# A nanobody against the C-terminal surface of a TIGR00725 family protein

The nanobody covered the helical C-terminal end of a TIGR00725 family protein from Bacteroidota, together with neighbouring loops and strand residues. This surface mixed hydrophobic side chains with acidic ones.

Target sequence: MNASRVQATVIGDSDAEPEALTAAEAVGAILARLGVTVVTGGRGGIMEAASKGAAEAGGLTVGVLPFEDSSKANSWCKVVIPTGLGHARNYVNILCGDFIIVIGGGAGTLSEMCFAWIQNKPIFALKAFGGYAQEFAGKQLDSLRPDVVISCENLRELEKKIGDWLHLDNILN

Starting nanobody: QLQLVESGGGLVQAGGSMRLSCAASRNIRNDVVGWHRQAPGKQRELVAKIRRGEIDYADSVKGRFTISRDNTKNTVYLQMNSLKVEDTAVYYCAAVGYNSMKLYWGQGTQVTVSS

Predicted structure:
Amino acid sequence: MNASRVQATVIGDSDAEPEALTAAEAVGAILARLGVTVVTGGRGGIMEAASKGAAEAGGLTVGVLPFEDSSKANSWCKVVIPTGLGHARNYVNILCGDFIIVIGGGAGTLSEMCFAWIQNKPIFALKAFGGYAQEFAGKQLDSLRPDVVISCENLRELEKKIGDWLHLDNILN
Amino acid sequence: QLQLVESGGGLVQAGGSMRLSCAASRNIRNDVVGWHRQAPGKQRELVAKIRRGEIDYADSVKGRFTISRDNTKNTVYLQMNSLKVEDTAVYYCAAVGYNSMKLYWGQGTQVTVSS
Repeated sequence: MNASRVQATVIGDSDAEPEALTAAEAVGAILARLGVTVVTGGRGGIMEAASKGAAEAGGLTVGVLPFEDSSKANSWCKVVIPTGLGHARNYVNILCGDFIIVIGGGAGTLSEMCFAWIQNKPIFALKAFGGYAQEFAGKQLDSLRPDVVISCENLRELEKKIGDWLHLDNILN
Repeated sequence: QLQLVESGGGLVQAGGSMRLSCAASRNIRNDVVGWHRQAPGKQRELVAKIRRGEIDYADSVKGRFTISRDNTKNTVYLQMNSLKVEDTAVYYCAAVGYNSMKLYWGQGTQVTVSS
């Protein structure tokens, strides 16, 4: 897979605990160092932390906002897309990602996980920070797809699994 | 777990064509899928692979072989044209599960190209 054309959507709550924010920042930095564009909902919390980590590591960041007003994006989004779609923005956010990373999360995050599942996207769940990421790590969302949400116990495992996924075709060589 | 079943092999005259099929036991849209071959006394070699529309071929088959995928049938094809005697081999379907990241093999199908 051509890494220069790969993008990940990072999802999680707009209001999160400090430990989850620190982890999200690290996730953003990991993605940037792997050459993966970081897409988020462009708001606060997990979205802002992941954008900050990516931007500070030299990565490209995209914020997909529910609002018509681009000025409402967190300051770490290089590209801002003011969709004006409210909750429907969540679907656009998911479509942007070649794979999805989930940290914590409530109902809004779960809706995005469901969209990703329906769209047959890989979902990497960082398990340690609760929410629906923890709830569905290693599980199917339904029986219509035989694989699972990819469980990641920590940042080291997450980075390894993303890296392996990026170079999956090398296993056939 | 993923099961792969090849079909379509057999005997063909040099210059002829043949299509191999690889049926998977589940959706393989996100997996890496490919074809390897092993001629008598030789090492198994990659022939072609496909991942999400990105395709790679061995130099020895470029322009003659085409890999393709039908996601509605969970099936990957290898169209082999302008066959040569040196294409004679057992052809194996292989896949790497995007989630498990494990390599899975089919049972193989014999292709024999007669001169």

All structures and effects on binding were computed by a predictive model, not measured. Numbering runs sequentially along each chain and follows no antibody scheme. Each mutant was built from and compared with the best design so far, called the parent, and all changes were in the nanobody.

## CDR3 and CDR2 at the edges of the site

The N99Q mutant was predicted to bind far better than the starting design. Like Asn99, Gln99 in CDR3 lay against target Asp147 and Ile150 and hydrogen-bonded to the Val148 backbone, but it also packed against Val148. Its extra methylene may have let the amide reach more comfortably. CDR1 gained contacts too, with target Asn120, Pro122 and Pro146. This mutant became the parent.

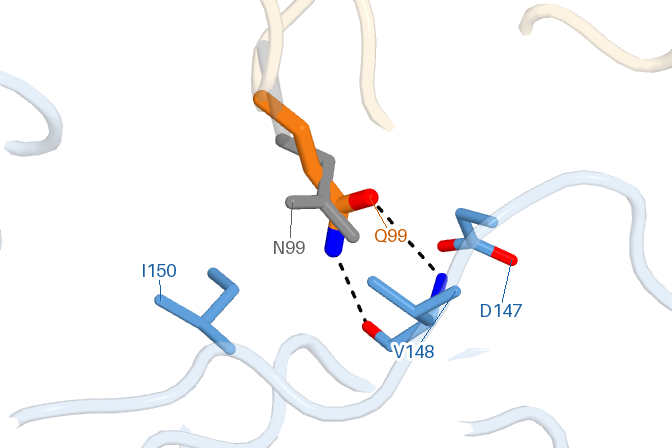
N99Q beside target Asp147, Val148 and Ile150, with the old side chain gray, the new one orange and target residues blue. Only one of the repeated predictions is pictured each time, with dashes for its possible hydrogen bonds; a bond that most other predictions lack is treated as absent in the text.

E54K, in CDR2, left predicted binding about the same. Glu54 had hydrogen-bonded to target Ser4, whereas Lys54 formed a salt bridge with target Asp169. One polar contact apparently replaced another of similar worth, and the parent was kept.

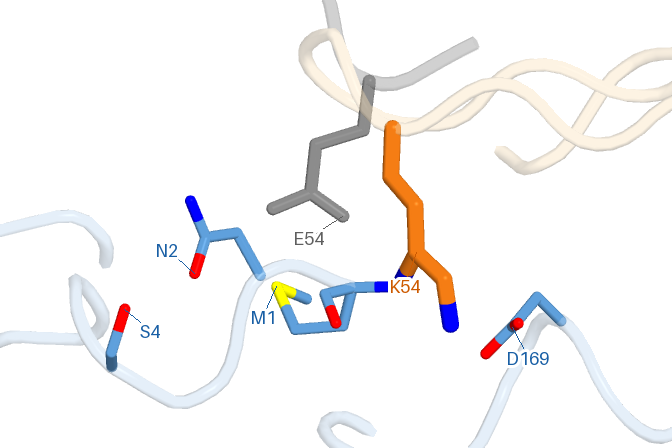
E54K with target Met1, Asn2, Ser4 and Asp169.

## The C-terminal helical patch

With V96N and Q99Y together, the nanobody was expected to be a far weaker binder. In CDR3, Val96 had rested on target Leu168, Ile171 and Leu172, while Gln99 had held the target's Val148 backbone. The mutant could not be placed reliably, so its contacts were unknown. A polar amide may have suited the hydrophobic patch poorly, or tyrosine may have been too bulky at position 99.

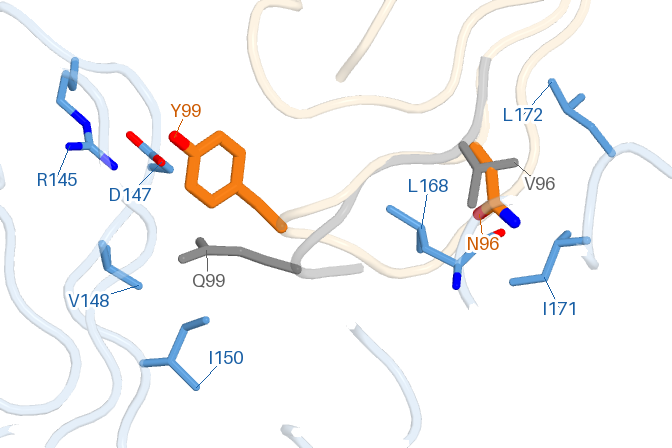
V96N and Q99Y overlaid on the parent's pose, near target Asp147, Val148, Leu168 and Ile171.

The mutant carrying V32L and M101H was predicted to bind worse. Leu32 in CDR1 still touched target Leu168, Asp169 and Leu172, and His101 in CDR3 kept methionine's contacts with target Asp164, Leu168 and Ile171. However, nanobody Lys49 lost hydrogen bonds to the target's Asp169 backbone and Asn173, and nanobody Arg51 lost its salt bridge to Asp169. Either new side chain could have nudged CDR2 out of position.

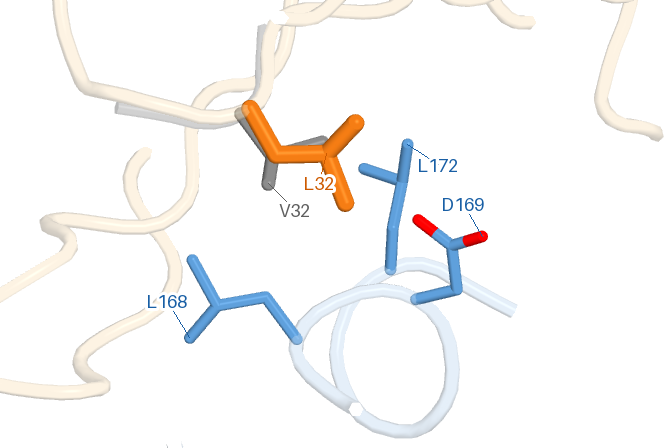
V32L against target Leu168, Asp169 and Leu172.

Combining V32K with Y98E gave a mutant predicted to bind far worse. In the parent, Val32 had covered the target's leucines, and Tyr98 in CDR3 had contacted target Pro122, Asp147, Ile150 and Trp165, with hydrogen bonds to Arg145 and Asp147. No trustworthy arrangement emerged for the mutant. Burying charge is costly, which could have mattered at either position.

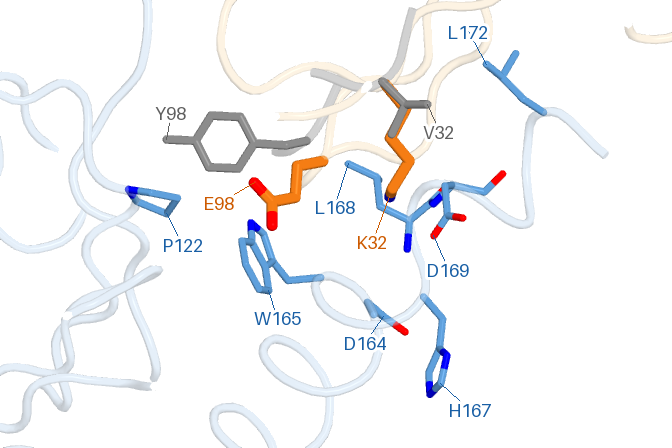
V32K and Y98E superimposed on the parent's pose, with target Pro122, Trp165, Leu168 and Leu172.

## Around target Trp165 and Asp169

K49N with R51Y, both in CDR2, was expected to make a far weaker binder. Lys49 and Arg51 had each formed a salt bridge with target Asp169. Lys49 had also reached target Leu172 and Asn173, and Arg51 target Trp165 and Leu168. The mutant's placement was too uncertain to interpret, but removing both positive charges beside Asp169 was a plausible cause.

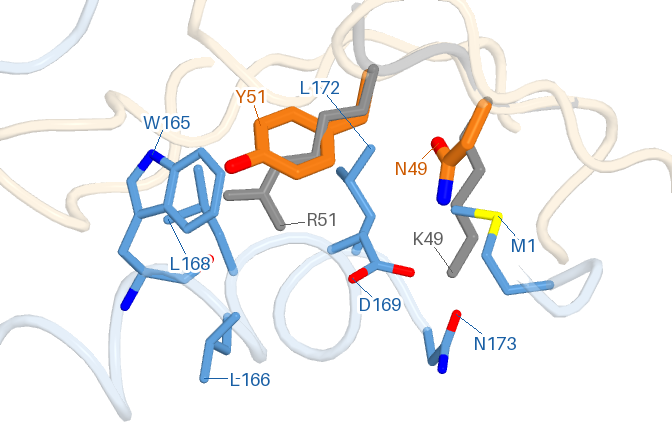
K49N and R51Y laid over the parent's pose, near target Trp165, Leu168, Asp169 and Asn173.

The R51L and Y98N mutant was predicted to bind worse. Leu51 touched only target Asp169, without arginine's salt bridge. Asn98 kept contact with target Pro122 and hydrogen-bonded through its backbone to Trp165, but lacked tyrosine's bonds to Arg145 and Asp147. CDR1 also lost contacts with target Asn120 and Pro146. New packing by nanobody Gln99 and Met101 apparently did not compensate.

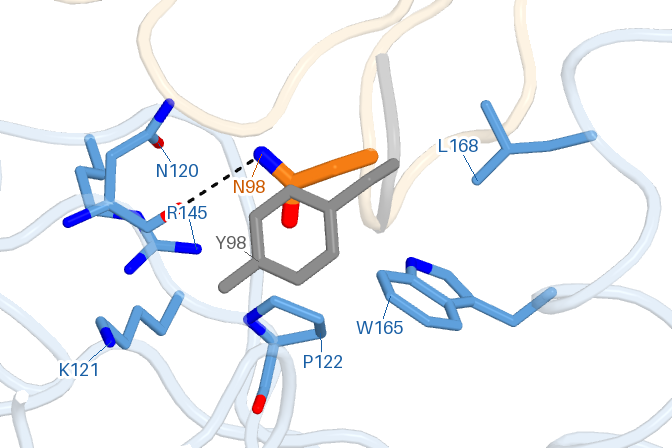
Y98N near target Pro122, Arg145 and Trp165, with the parent overlaid on the mutant's pose.

Pairing E54G with Y98N was expected to give a far weaker binder. Gly54 lost the bond to target Ser4 and found no lasting partner. Asn98 engaged target Asn120, Pro122 and Trp165 but again left Arg145 and Asp147, and the same CDR1 contacts disappeared. These shared losses suggested that the ring at position 98 mattered, although Y98N was never tested alone. The contacts did not clearly explain why this pair fared worse than the previous one.

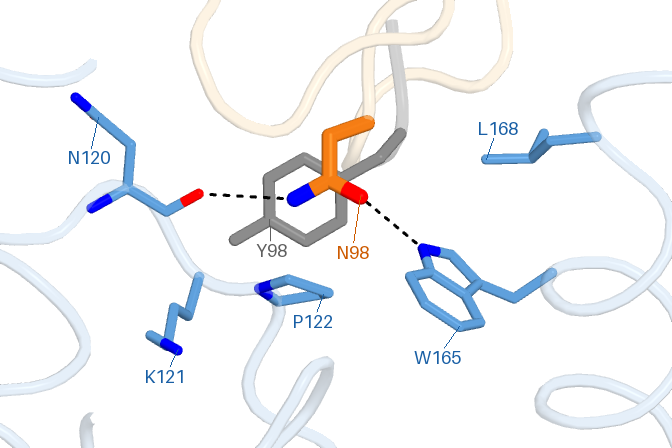
Y98N among target Asn120, Pro122 and Trp165, with the parent superimposed on the mutant's pose.

With R51F and M101R, the nanobody was predicted to bind better. Phe51 gave up arginine's salt bridge and hydrogen bond but lay against target Trp165, Leu168 and Asp169. Arg101 preserved methionine's packing and added a hydrogen bond to the backbone of target Asp164. An aromatic ring may have suited the tryptophan and leucine, while arginine offered a long nonpolar stem with a polar tip. Their contributions could not be separated, and both were carried into the new parent.

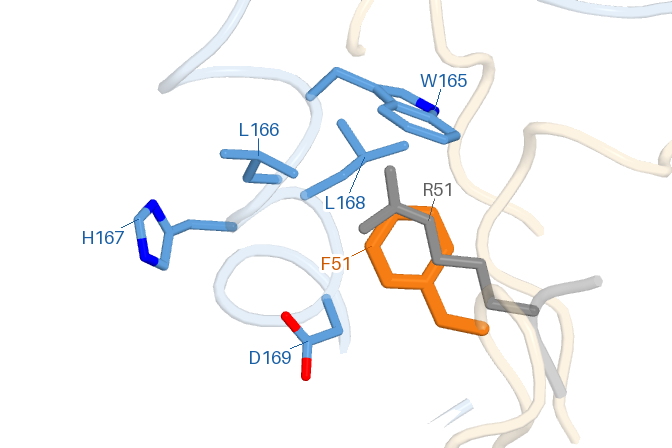
R51F beside target Trp165, Leu168 and Asp169.

## From the Asp147 loop to the helical patch

Y98F together with Q99N was predicted to bind worse than this parent. Phe98 still lay against target Pro122, Asp147 and Trp165 but, lacking the hydroxyl, made no hydrogen bonds to Arg145 or Asp147. Asn99 kept glutamine's contacts, while CDR1 lost packing against target Lys121 and Pro122. Undoing N99Q may have contributed, given its earlier effect alone.

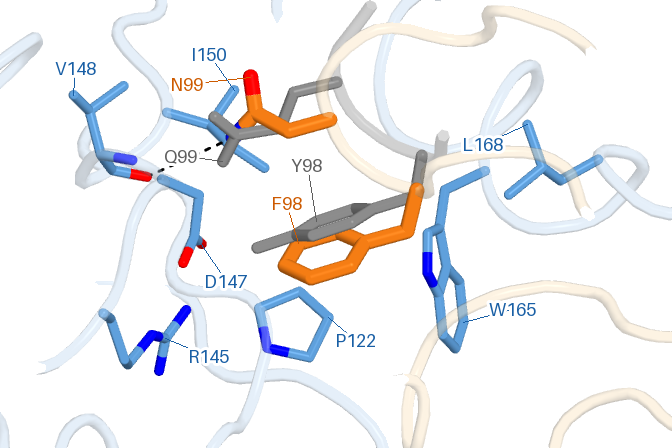
Y98F and Q99N with target Pro122, Arg145, Asp147, Val148 and Trp165.

The mutant with E54K and Y98F was expected to bind about as well as the parent, which was retained. Glu54 had only grazed target Asn2 and Ala3, whereas Lys54 formed a salt bridge with target Asp169. Nanobody Asp56 now also sat near that like-charged residue. Phe98 again kept the packing without the hydrogen bonds, suggesting that the ring mattered more than the hydroxyl, unless Lys54 masked a loss.

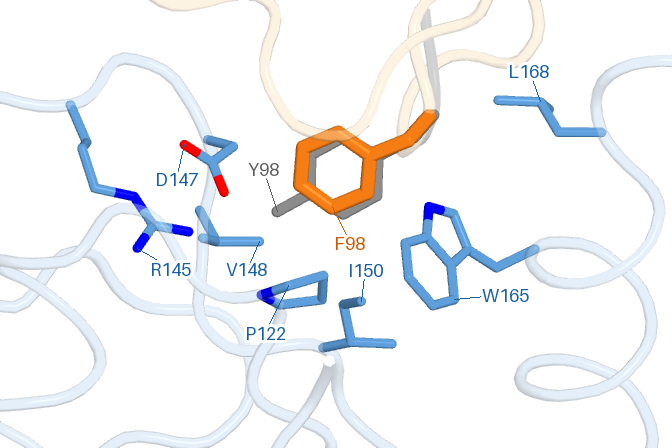
Y98F among target Pro122, Arg145, Asp147 and Trp165.

V32L plus Q99N produced a mutant predicted to bind far worse. The parent's Val32 had contacted target Leu168, Asp169 and Leu172, and its Gln99 target Asp147 and Val148. No dependable model of the new complex was available for comparison. Each change had already appeared in a poorer mutant, hinting that side-chain length mattered even when chemistry was conserved.

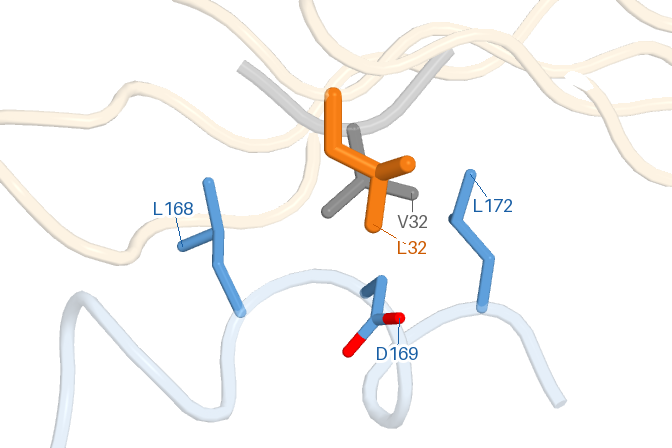
V32L with target Leu168, Asp169 and Leu172.

## CDR2 opposite target Asp169

E54K combined with D56N was expected to make a stronger binder. Lys54 again exchanged glancing contact with the target's N-terminus for a salt bridge to Asp169. Asp56 had made no stable contact, and Asn56 only brushed Asp169, while nanobody Lys49 gained packing against target Leu172. Since the earlier E54K mutants had brought no gain, neutralizing position 56 may have relieved a repulsion that offset the salt bridge. D56N was not tested alone, and both changes passed into the new parent.

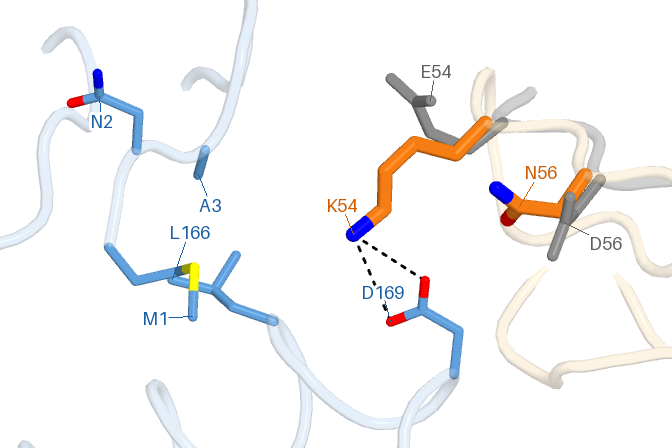
E54K and D56N near target Asn2, Ala3 and Asp169.

## CDR1 and the Asn120 loop

The N30Y and F51Y mutant was predicted to bind worse. Asn30 had hydrogen-bonded to the target's Asn120 backbone and, through its own backbone, to target Trp165. Tyr30 lay along target Asn120, Lys121 and Pro122 without those bonds, and nanobody Arg29 lost its hold on target Asp98, Asn120 and Lys121. Tyr51 kept phenylalanine's packing and added hydrogen bonding to Trp165, so disruption of CDR1 seemed the likelier cause, though it was not isolated.

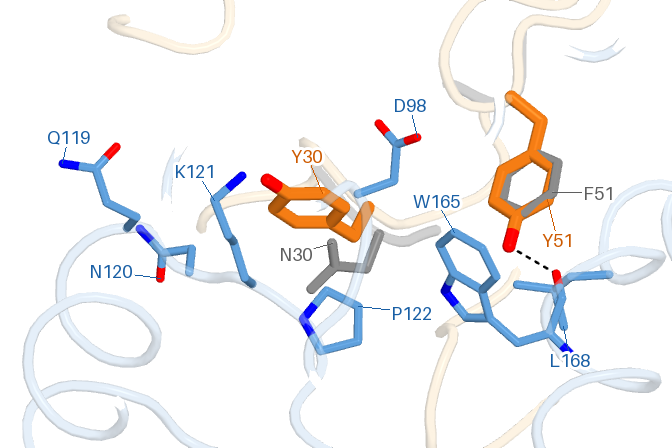
N30Y and F51Y with target Asn120, Lys121, Pro122 and Trp165.

D31W alone was expected to give a weaker binder. Asp31 had only skimmed target Leu168, and Trp31 scarcely reached target Asn120. Nanobody Arg29 traded contacts with target Asp98 and Lys121 for hydrogen bonds to Gln119 and Asn120, and nanobody Asn30 lost its backbone bond to target Trp165. The large ring probably disturbed its neighbours while adding little itself.

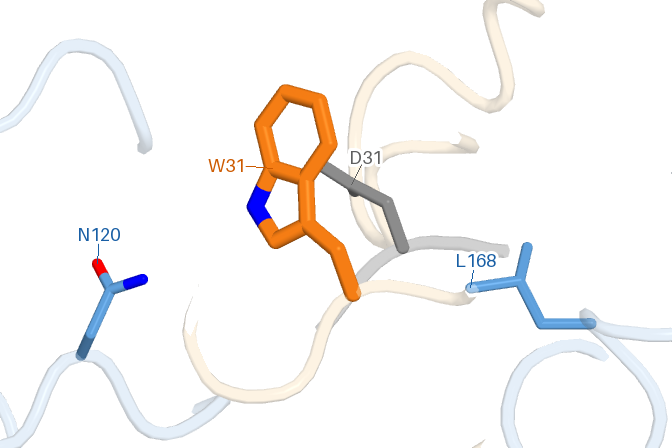
D31W near target Asn120 and Leu168.

## The interface as a whole

The best design carried R51F, E54K, D56N, N99Q and M101R, and was predicted to bind far better than the starting nanobody.

Final sequence: QLQLVESGGGLVQAGGSMRLSCAASRNIRNDVVGWHRQAPGKQRELVAKIFRGKINYADSVKGRFTISRDNTKNTVYLQMNSLKVEDTAVYYCAAVGYQSRKLYWGQGTQVTVSS

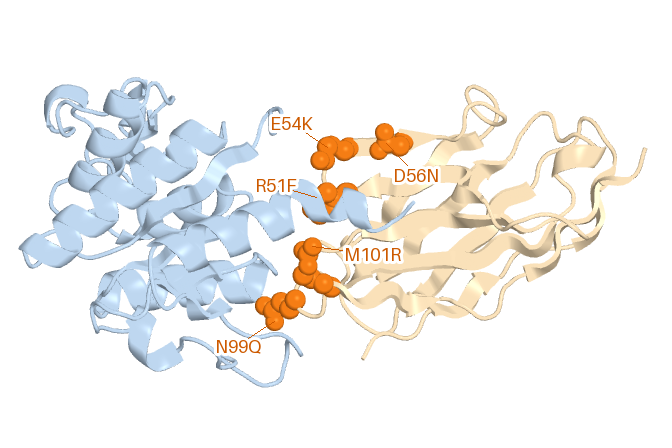
The final complex, with the target pale blue, the nanobody pale orange and side chains that differ from the start as orange spheres.

The predictions favored compact hydrophobic side chains, Val32 and Val96, over target Leu168 and Leu172, flanked by the nanobody's Phe51 and Arg101 as a pair. Near target Asp147, they favored an aromatic ring at nanobody position 98 and glutamine at 99, the clearest single gain. Facing target Asp169, the preferred CDR2 combined Lys49 and Lys54 with a neutral residue at 56. Beside target Asn120, the small polar Asn30 and Asp31 of CDR1 were retained.

The predictions argued against charged or polar residues on the hydrophobic patch, leucine at 32, loss of the ring at 98, removal of both positive charges at 49 and 51, and bulky aromatics at 30 or 31. Most of these cautions came from paired changes, so they were less certain for any single position.